Edits to a nanobody against a bacterial DUF4926 domain-containing protein

The site on this bacterial DUF4926 domain-containing protein is largely nonpolar, with leucine and isoleucine side chains spread over strands, loops and a helical stretch. Such a surface offers few polar side chains to pair with, so a binder must recognize it mainly by shape and through exposed backbone groups.

Target sequence: MNTECSQSSHFALCLNNEGYKASLEIGKLYRVIADEQATTHGLIRIVDESGEDYAFSVDRFYPIQLPQTIEAVLLTAS

Starting nanobody (VHH) sequence: QLQLVESGGGLVQPGGSLRLSCEASGFTGEIYIMYWYRQAPGKQRELVAFITSDGGTYYADSVKGRFTISRDNAKNTVYLQMNSLRPEDTAIYYCVTMYFADRGTKTYWGKGTPVTVSS

Predicted structure:
């Protein structure tokens, strides 16, 4: 079935940074990298404060839907 | 000029309730995320709650079940209903939003509304 077309998000807000206080700031918006292997294991791949991507538990993040024009600005602003 | 104006703070006894309001003005587009933060004297700021334009909400564990965030889409206003208040809820409460600019994001903070919970 095709229920997933409007559920994907390219950005997420950090809810929990225990163990990662140098890498993540609670309330801050981070880019999500698509990673099916991470998703099947309950993880979400995030570009953290270092500029590198890592897989974190999905329950540390709140995926947020933004308009495409806003997402384009965020991706080009890096 | 973009502004966030908080109101509704004050002095209240433990167990009491307050409703904070945050009115956004000078914005020409939709506000996608509105946050409430608080800062007690001598402590770091902490996230209390947020609401997204599509109705998603988040609450810090310390306030879950006692505080409710809501918005009035017609008025660009966000509310924080605070019930069962405790002395540890004493802080300055800030309304915060994120603005999307051509060089990234910019965070706007209101000037804050003080809340004191004391007998």
């Amino acid at each position: 079935m095709n229920t997933e077309c409007s559920q994907s998000s390219h950005f997420a807000l950090c809810l929990n940074n225990e163990g990662y206080k140098a890498s993540l700031e609670i309330g801050k918006l981070y880019r999500v990298i698509a990673d099916e292997q991470a998703t099947t294991h309950g993880l979400i791949r995030i570009v953290d404060e270092s500029g590198e991507d890592y897989a974190f538990s999905v329950d540390r993040f709140y995926p947020i839907q933004l308009p495409q024009t806003i997402e384009a600005v965020l991706l080009t602003a890096s | 000029q973009l502004q966030l104006v908080e109101s509704g703070g004050g002095l209240v006894q433990p167990g009491g309730s307050l409703r904070l309001s945050c009115e956004a003005s000078g914005f020409t587009g939709e506000i996608y995320i509105m946050y409430w933060y608080r800062q007690a004297p001598g402590k770091q700021r902490e996230l209390v709650a947020f609401i997204t334009s599509d109705g998603g909400t988040y609450y810090a564990d310390s306030v879950k079940g006692r505080f409710t965030i809501s918005r009035d889409n017609a008025k660009n206003t966000v509310y924080l209903q605070m019930n069962s208040l405790r002395p540890e809820d004493t802080a300055i409460y800030y309304c915060v939003t994120m603005y999307f600019a051509d060089r990234g994001t910019k965070t706007y903070w209101g000037k804050g509304t003080p809340v004191t919970v004391s007998s």

All structures and outcomes described here are computed predictions, and none comes from a binding measurement. Numbering is sequential along each chain and follows no antibody scheme. Every edit is in the binder, and each mutant is made from and compared with the reference, the best design up to that point.

In the starting model, the binder's CDR1 loop places Y32 against target L66, P67 and I70, and I33 against target L13 and I64, while Y35 hydrogen-bonds to the backbone of target G27. In CDR2, F50, T52 and Y58 together cover target L13, L15, Y62 and I64. Framework L47 meets target I26, and in CDR3, M98 meets target L29 and F100 meets target L66, I70 and L74.

1. Y35S+T52W+D102L is predicted to destabilize the complex, so the starting design remains the reference. Before the edits, binder Y35 bonds to target G27, T52 rests on target I64 and D102 only grazes target V73. The mutant cannot be placed reliably on the target, leaving its contacts unknown. Serine is probably too short to keep the bond, but no single edit can be blamed.

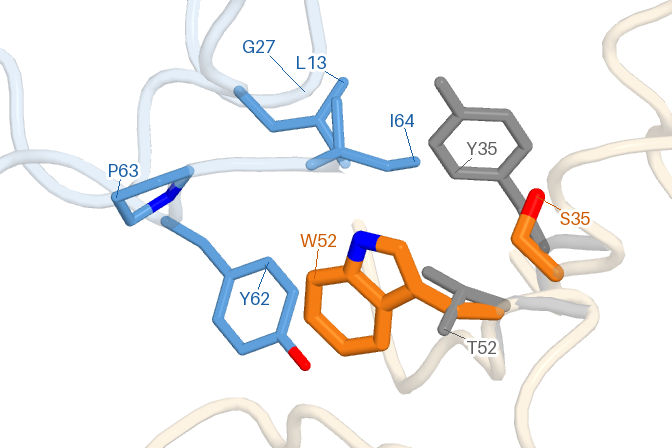
T52W and Y35S laid onto the earlier design's pose near target L13, G27, Y62 and I64, with old side chains gray, new ones orange and target residues blue. Each close-up shows one of several predicted models, with close polar atoms joined by dashes; the discussion ignores those that don't recur across predictions.

2. G104S is predicted to stabilize the complex greatly and is carried forward. In CDR3, the glycine skims target A77, and the serine just as lightly skims target L74. Binder F100 and R103 both gain packing against target V73, while T52 loses target I64. Replacing a flexible glycine may settle the loop against the helix, which would make the benefit indirect.

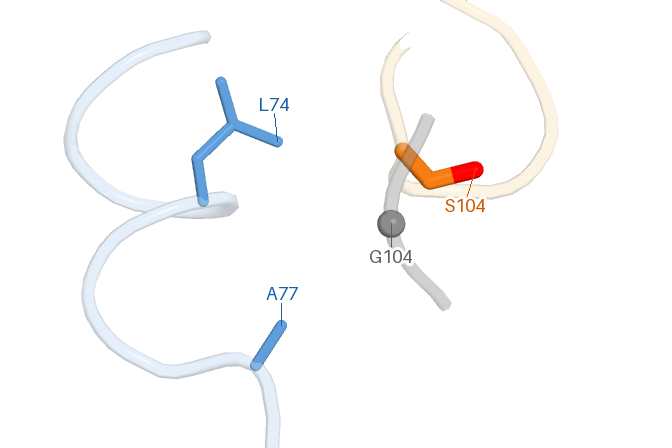
G104S beside target L74 and A77.

3. Y32F is predicted to stabilize the complex, and this mutant becomes the reference. The tyrosine of the previous reference lies against target L66 and P67; phenylalanine keeps both and adds target I70. Removing the hydroxyl plausibly suits this nonpolar junction of loop and helix.

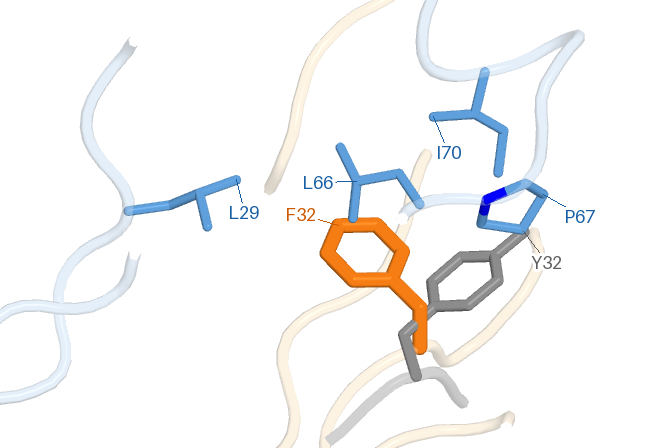
Y32F among target L29, L66, P67 and I70.

4. E30D+Y35K+Y58V is predicted to destabilize the complex strongly. The shorter binder D30 nearly loses target I70, K35 keeps the hydrogen bond to target G27 without the packing, and V58 still reaches target L15 and Y62. Binder F32 also loses target I70, and I33 loses target L13. CDR1 appears to loosen, although the three effects cannot be separated.

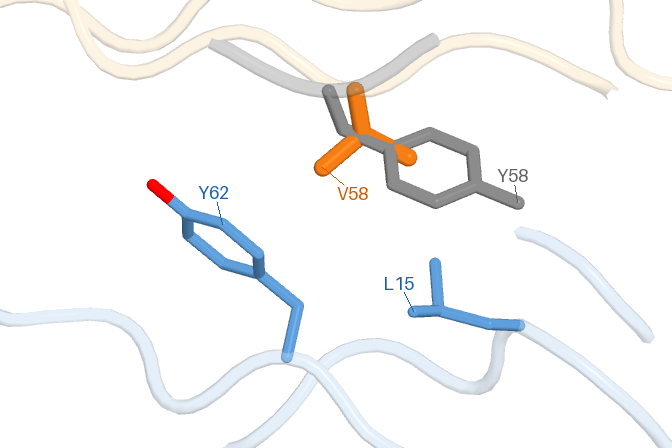
Y58V next to target L15 and Y62.

5. K106H leaves predicted stability essentially unchanged and is not kept. Neither lysine nor histidine at this CDR3 position makes a lasting contact with the target, which probably explains the tolerance.

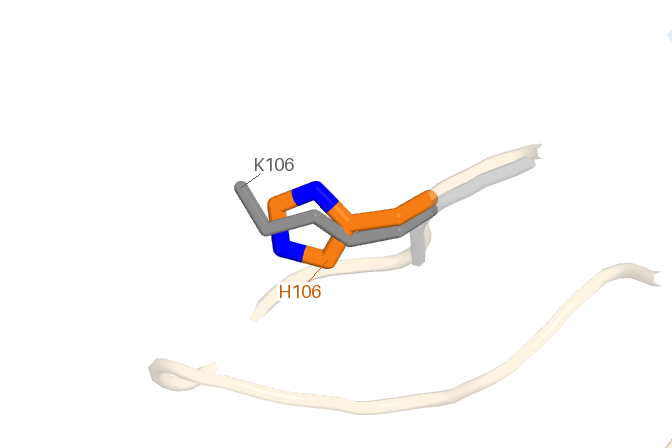
K106H, with no target residue close enough to be drawn.

6. With T105I, the complex is predicted to be about as stable as before, and the reference stands. Threonine and isoleucine both rest against target L74, so exchanging the hydroxyl for more hydrocarbon brings this CDR3 position no new partner.

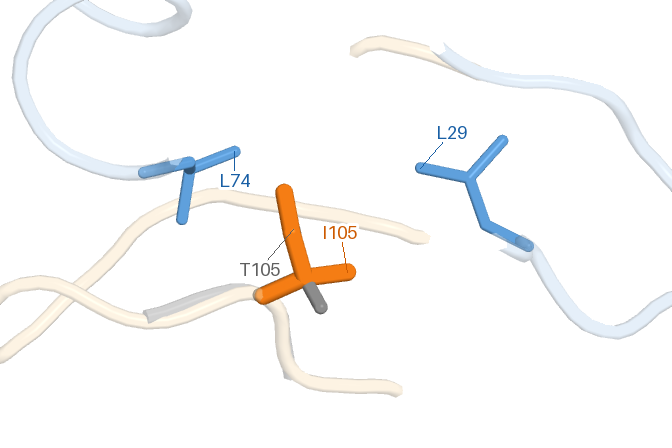
T105I near target L29 and L74.

7. E30V+F32I+T105F is predicted neither to stabilize nor to destabilize the complex and is set aside. Binder V30 keeps target I70, but I32 holds only target L66, giving up P67 and I70. The larger F105 adds target L29 and L66 to L74, and binder Y35 gains target L13. Gains and losses may cancel, or each may matter little.

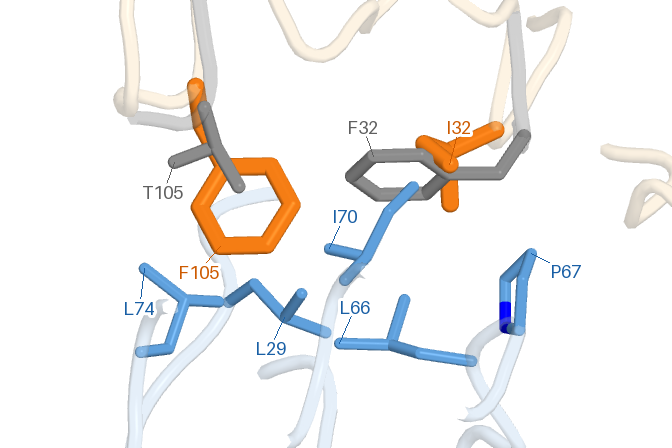
F32I and T105F with target L29, L66, P67, I70 and L74.

8. Y35R on its own is predicted to destabilize the complex severely. Arginine still hydrogen-bonds to the backbone of target G27 but, like lysine in mutant 4, no longer packs against that residue. The bond alone therefore seems insufficient. Tyrosine presents its donor on a rigid, neutral ring, whereas arginine brings flexibility and a charge that may be costly to bury.

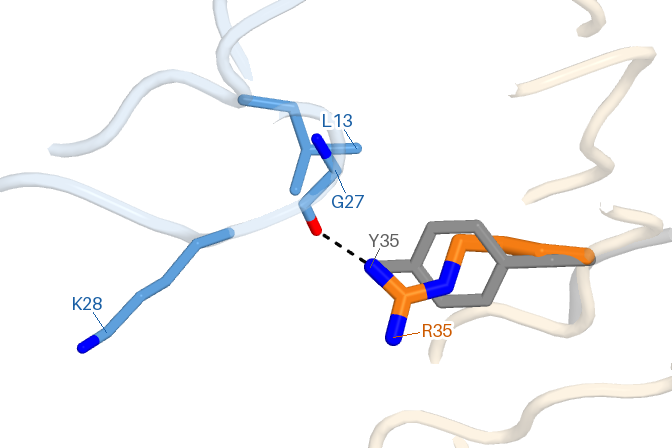
Y35R facing target L13, G27 and K28.

9. E30V has no appreciable effect on predicted stability and is not retained. Both side chains lie against target I70, glutamate presumably through its methylene groups. The negative charge at binder position 30 thus appears dispensable, though removing it this way gains nothing.

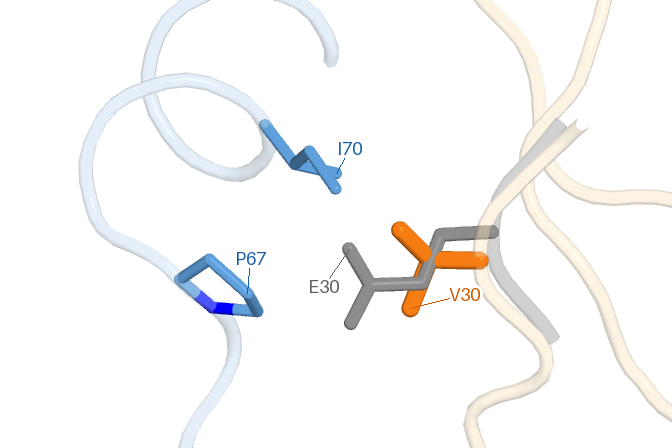
E30V beside target P67 and I70.

10. E30L+F32L+T57M is predicted to stabilize the complex, and all three edits enter the reference. Binder L30 keeps target I70, L32 retains only target P67 of the three residues that phenylalanine covers, and M57, like threonine, just brushes target Y62. Binder T52 regains target I64. Leucine may suit the nonpolar helix, but the contacts do not clearly explain the gain, and no edit is isolated.

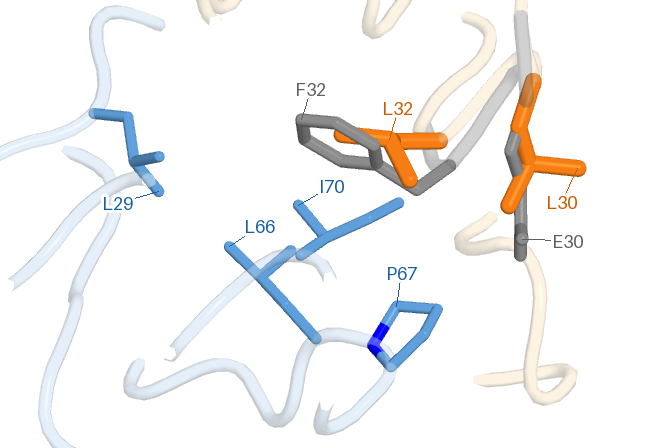
F32L and E30L among target L29, L66, P67 and I70.

11. Y58G is predicted to destabilize the complex. The CDR2 tyrosine covers target L15 and Y62, whereas glycine has no side chain and keeps no persistent contact. Binder Y35 picks up target L13, apparently too little to make up for the uncovered nonpolar surface.

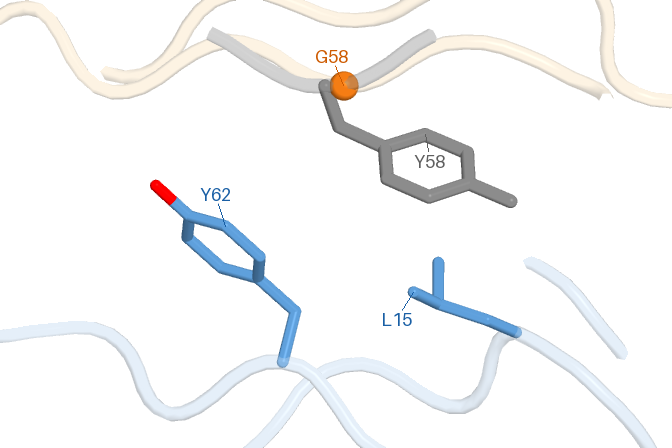
Y58G near target L15 and Y62.

12. Predicted stability stays about level with S104A, so serine remains. Either residue makes only glancing contact with target L74, and a new backbone hydrogen bond between binder M57 and target Y62 brings no evident benefit. The serine hydroxyl seems unnecessary, supporting the inference that mutant 2 gains from the removal of glycine.

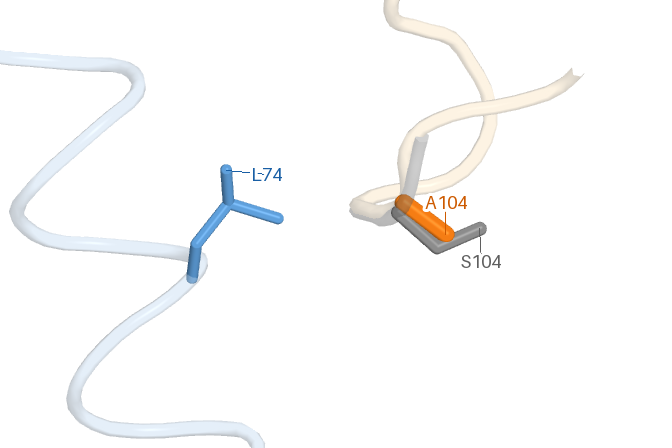
S104A next to target L74.

13. L30G+F50I+T52W is predicted to destabilize the complex greatly. Binder G30 loses target I70, and I50 gives up target L13, L15 and Y62 for a faint touch on G27. W52 spreads from target I64 onto L13 and Y62, yet the framework loses two contacts with target I26: a hydrogen bond from Y37 to its backbone and packing by L47. The new ring apparently cannot offset these combined losses.

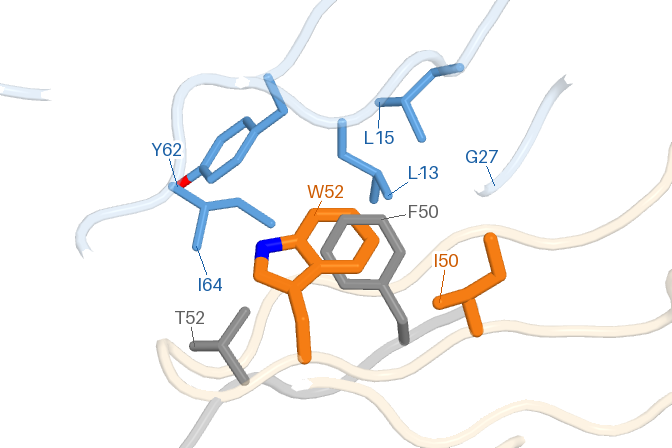
T52W and F50I with target L13, L15, G27, Y62 and I64.

14. Together, L30Q+Y35F+Y58L are predicted to destabilize the complex sharply. Binder Q30 still meets target I70, while L58 keeps target Y62 but loses L15. Lacking the hydroxyl, binder F35 cannot bond to target G27 and lies against target L13 instead. The missing bond is a plausible contributor, though its share is unresolved.

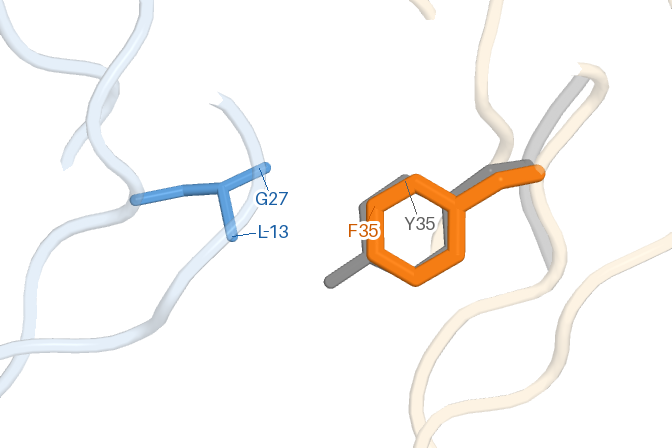
Y35F beside target L13 and G27.

15. F50W is predicted to destabilize the complex strongly. Tryptophan retains the phenylalanine's contacts with target L13, L15 and Y62 and adds G27, but binder Y58 loses target Y62. The larger ring may crowd a closely fitted space and displace its neighbor, so touching more residues need not mean fitting better.

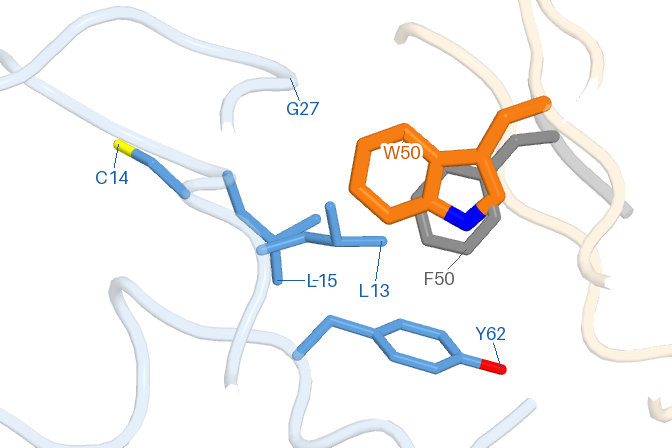
F50W among target L13, L15, G27 and Y62.

16. For F50A, the prediction is a large destabilization of the complex. Alanine scarcely reaches target L13 and leaves L15 and Y62 altogether. The disturbance spreads: binder I33 loses target L13, Y58 loses target Y62, and L32 shifts from target P67 to L66. Taken with F50W, this suggests that phenylalanine is close to the size this spot accommodates and supports the packing around it.

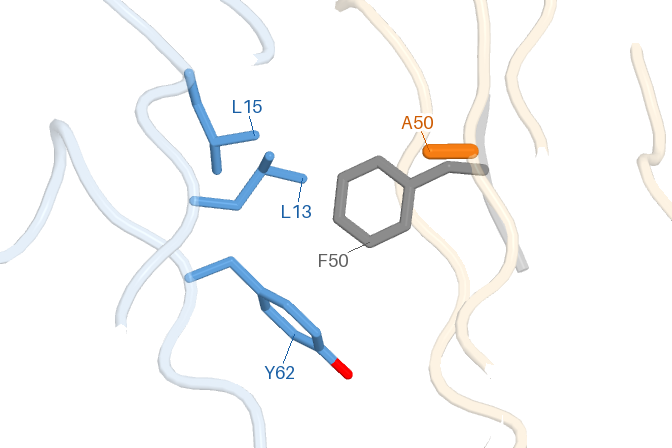
F50A facing target L13, L15 and Y62.

17. R103S is predicted to leave the complex about equally stable and is not adopted. Arginine leans on target V73, while serine only grazes target V73 and L74. Neither the charge nor the packing of binder R103 appears to contribute much.

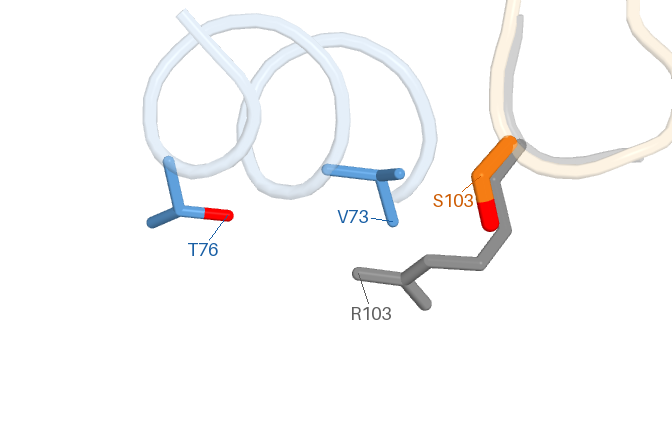
R103S near target V73 and T76.

18. M57L makes no clear difference to predicted stability, and methionine stays. The marginal contact with target Y62 becomes a backbone hydrogen bond. That bond needs no particular side chain and, as in mutant 12, comes without a discernible gain.

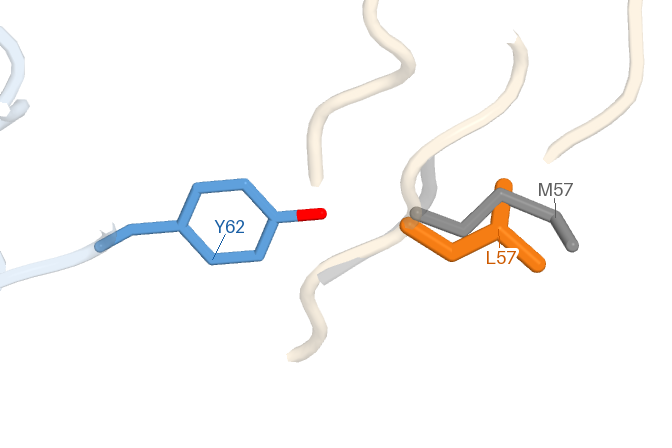
M57L next to target Y62.

19. Y58K is predicted to destabilize the complex. Lysine still lies against target L15 and Y62, so the contacts alone do not explain the result. A flexible, charged chain probably covers these residues less well than a flat aromatic ring, a reading that also fits Y58G.

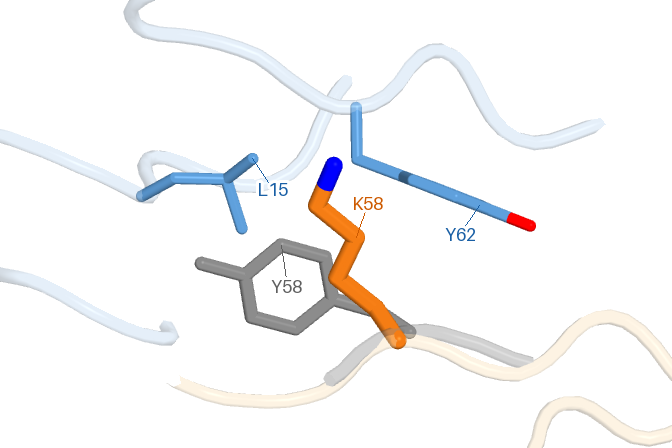
Y58K beside target L15 and Y62.

The best design of the series is mutant 10, which carries E30L+Y32L+T57M+G104S relative to the start. Its interface is modelled with confidence, and its complex is predicted to be far more stable than the starting one.

Final sequence: QLQLVESGGGLVQPGGSLRLSCEASGFTGLILIMYWYRQAPGKQRELVAFITSDGGMYYADSVKGRFTISRDNAKNTVYLQMNSLRPEDTAIYYCVTMYFADRSTKTYWGKGTPVTVSS

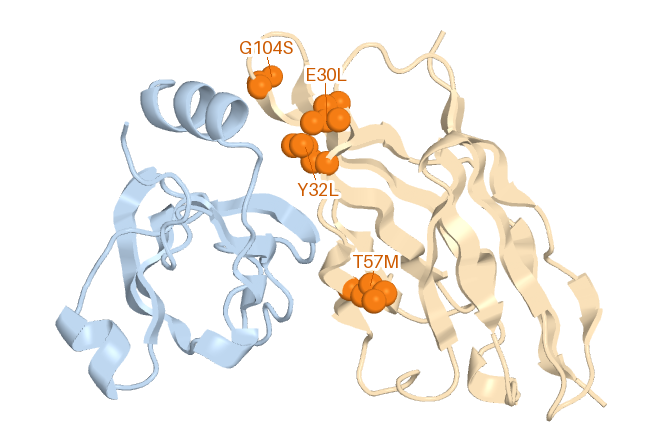
The whole final complex, with the target pale blue, the binder pale orange and the side chains that differ from the start as orange spheres.

The predictions favor a binder built around three aromatic residues. Position 35 is best served by tyrosine, which both packs against target G27 and bonds to its backbone. Position 50 favors phenylalanine over target L13, L15 and Y62, and position 58 favors tyrosine over target L15 and Y62. Binder I33, Y37, L47, M98 and F100 also make contacts but are never varied, and T52 is changed only alongside other edits.

Toward the target helix, the predictions favor a small residue other than glycine at binder position 104, either serine or alanine, and a nonpolar side chain at 32, either phenylalanine or leucine accompanied by L30 and M57. Binder positions 30, 57, 103, 105 and 106 tolerate the single edits tried. The changes to avoid are a positive charge at 35 or 58, removal of the ring at 58, and a larger or much smaller side chain at 50.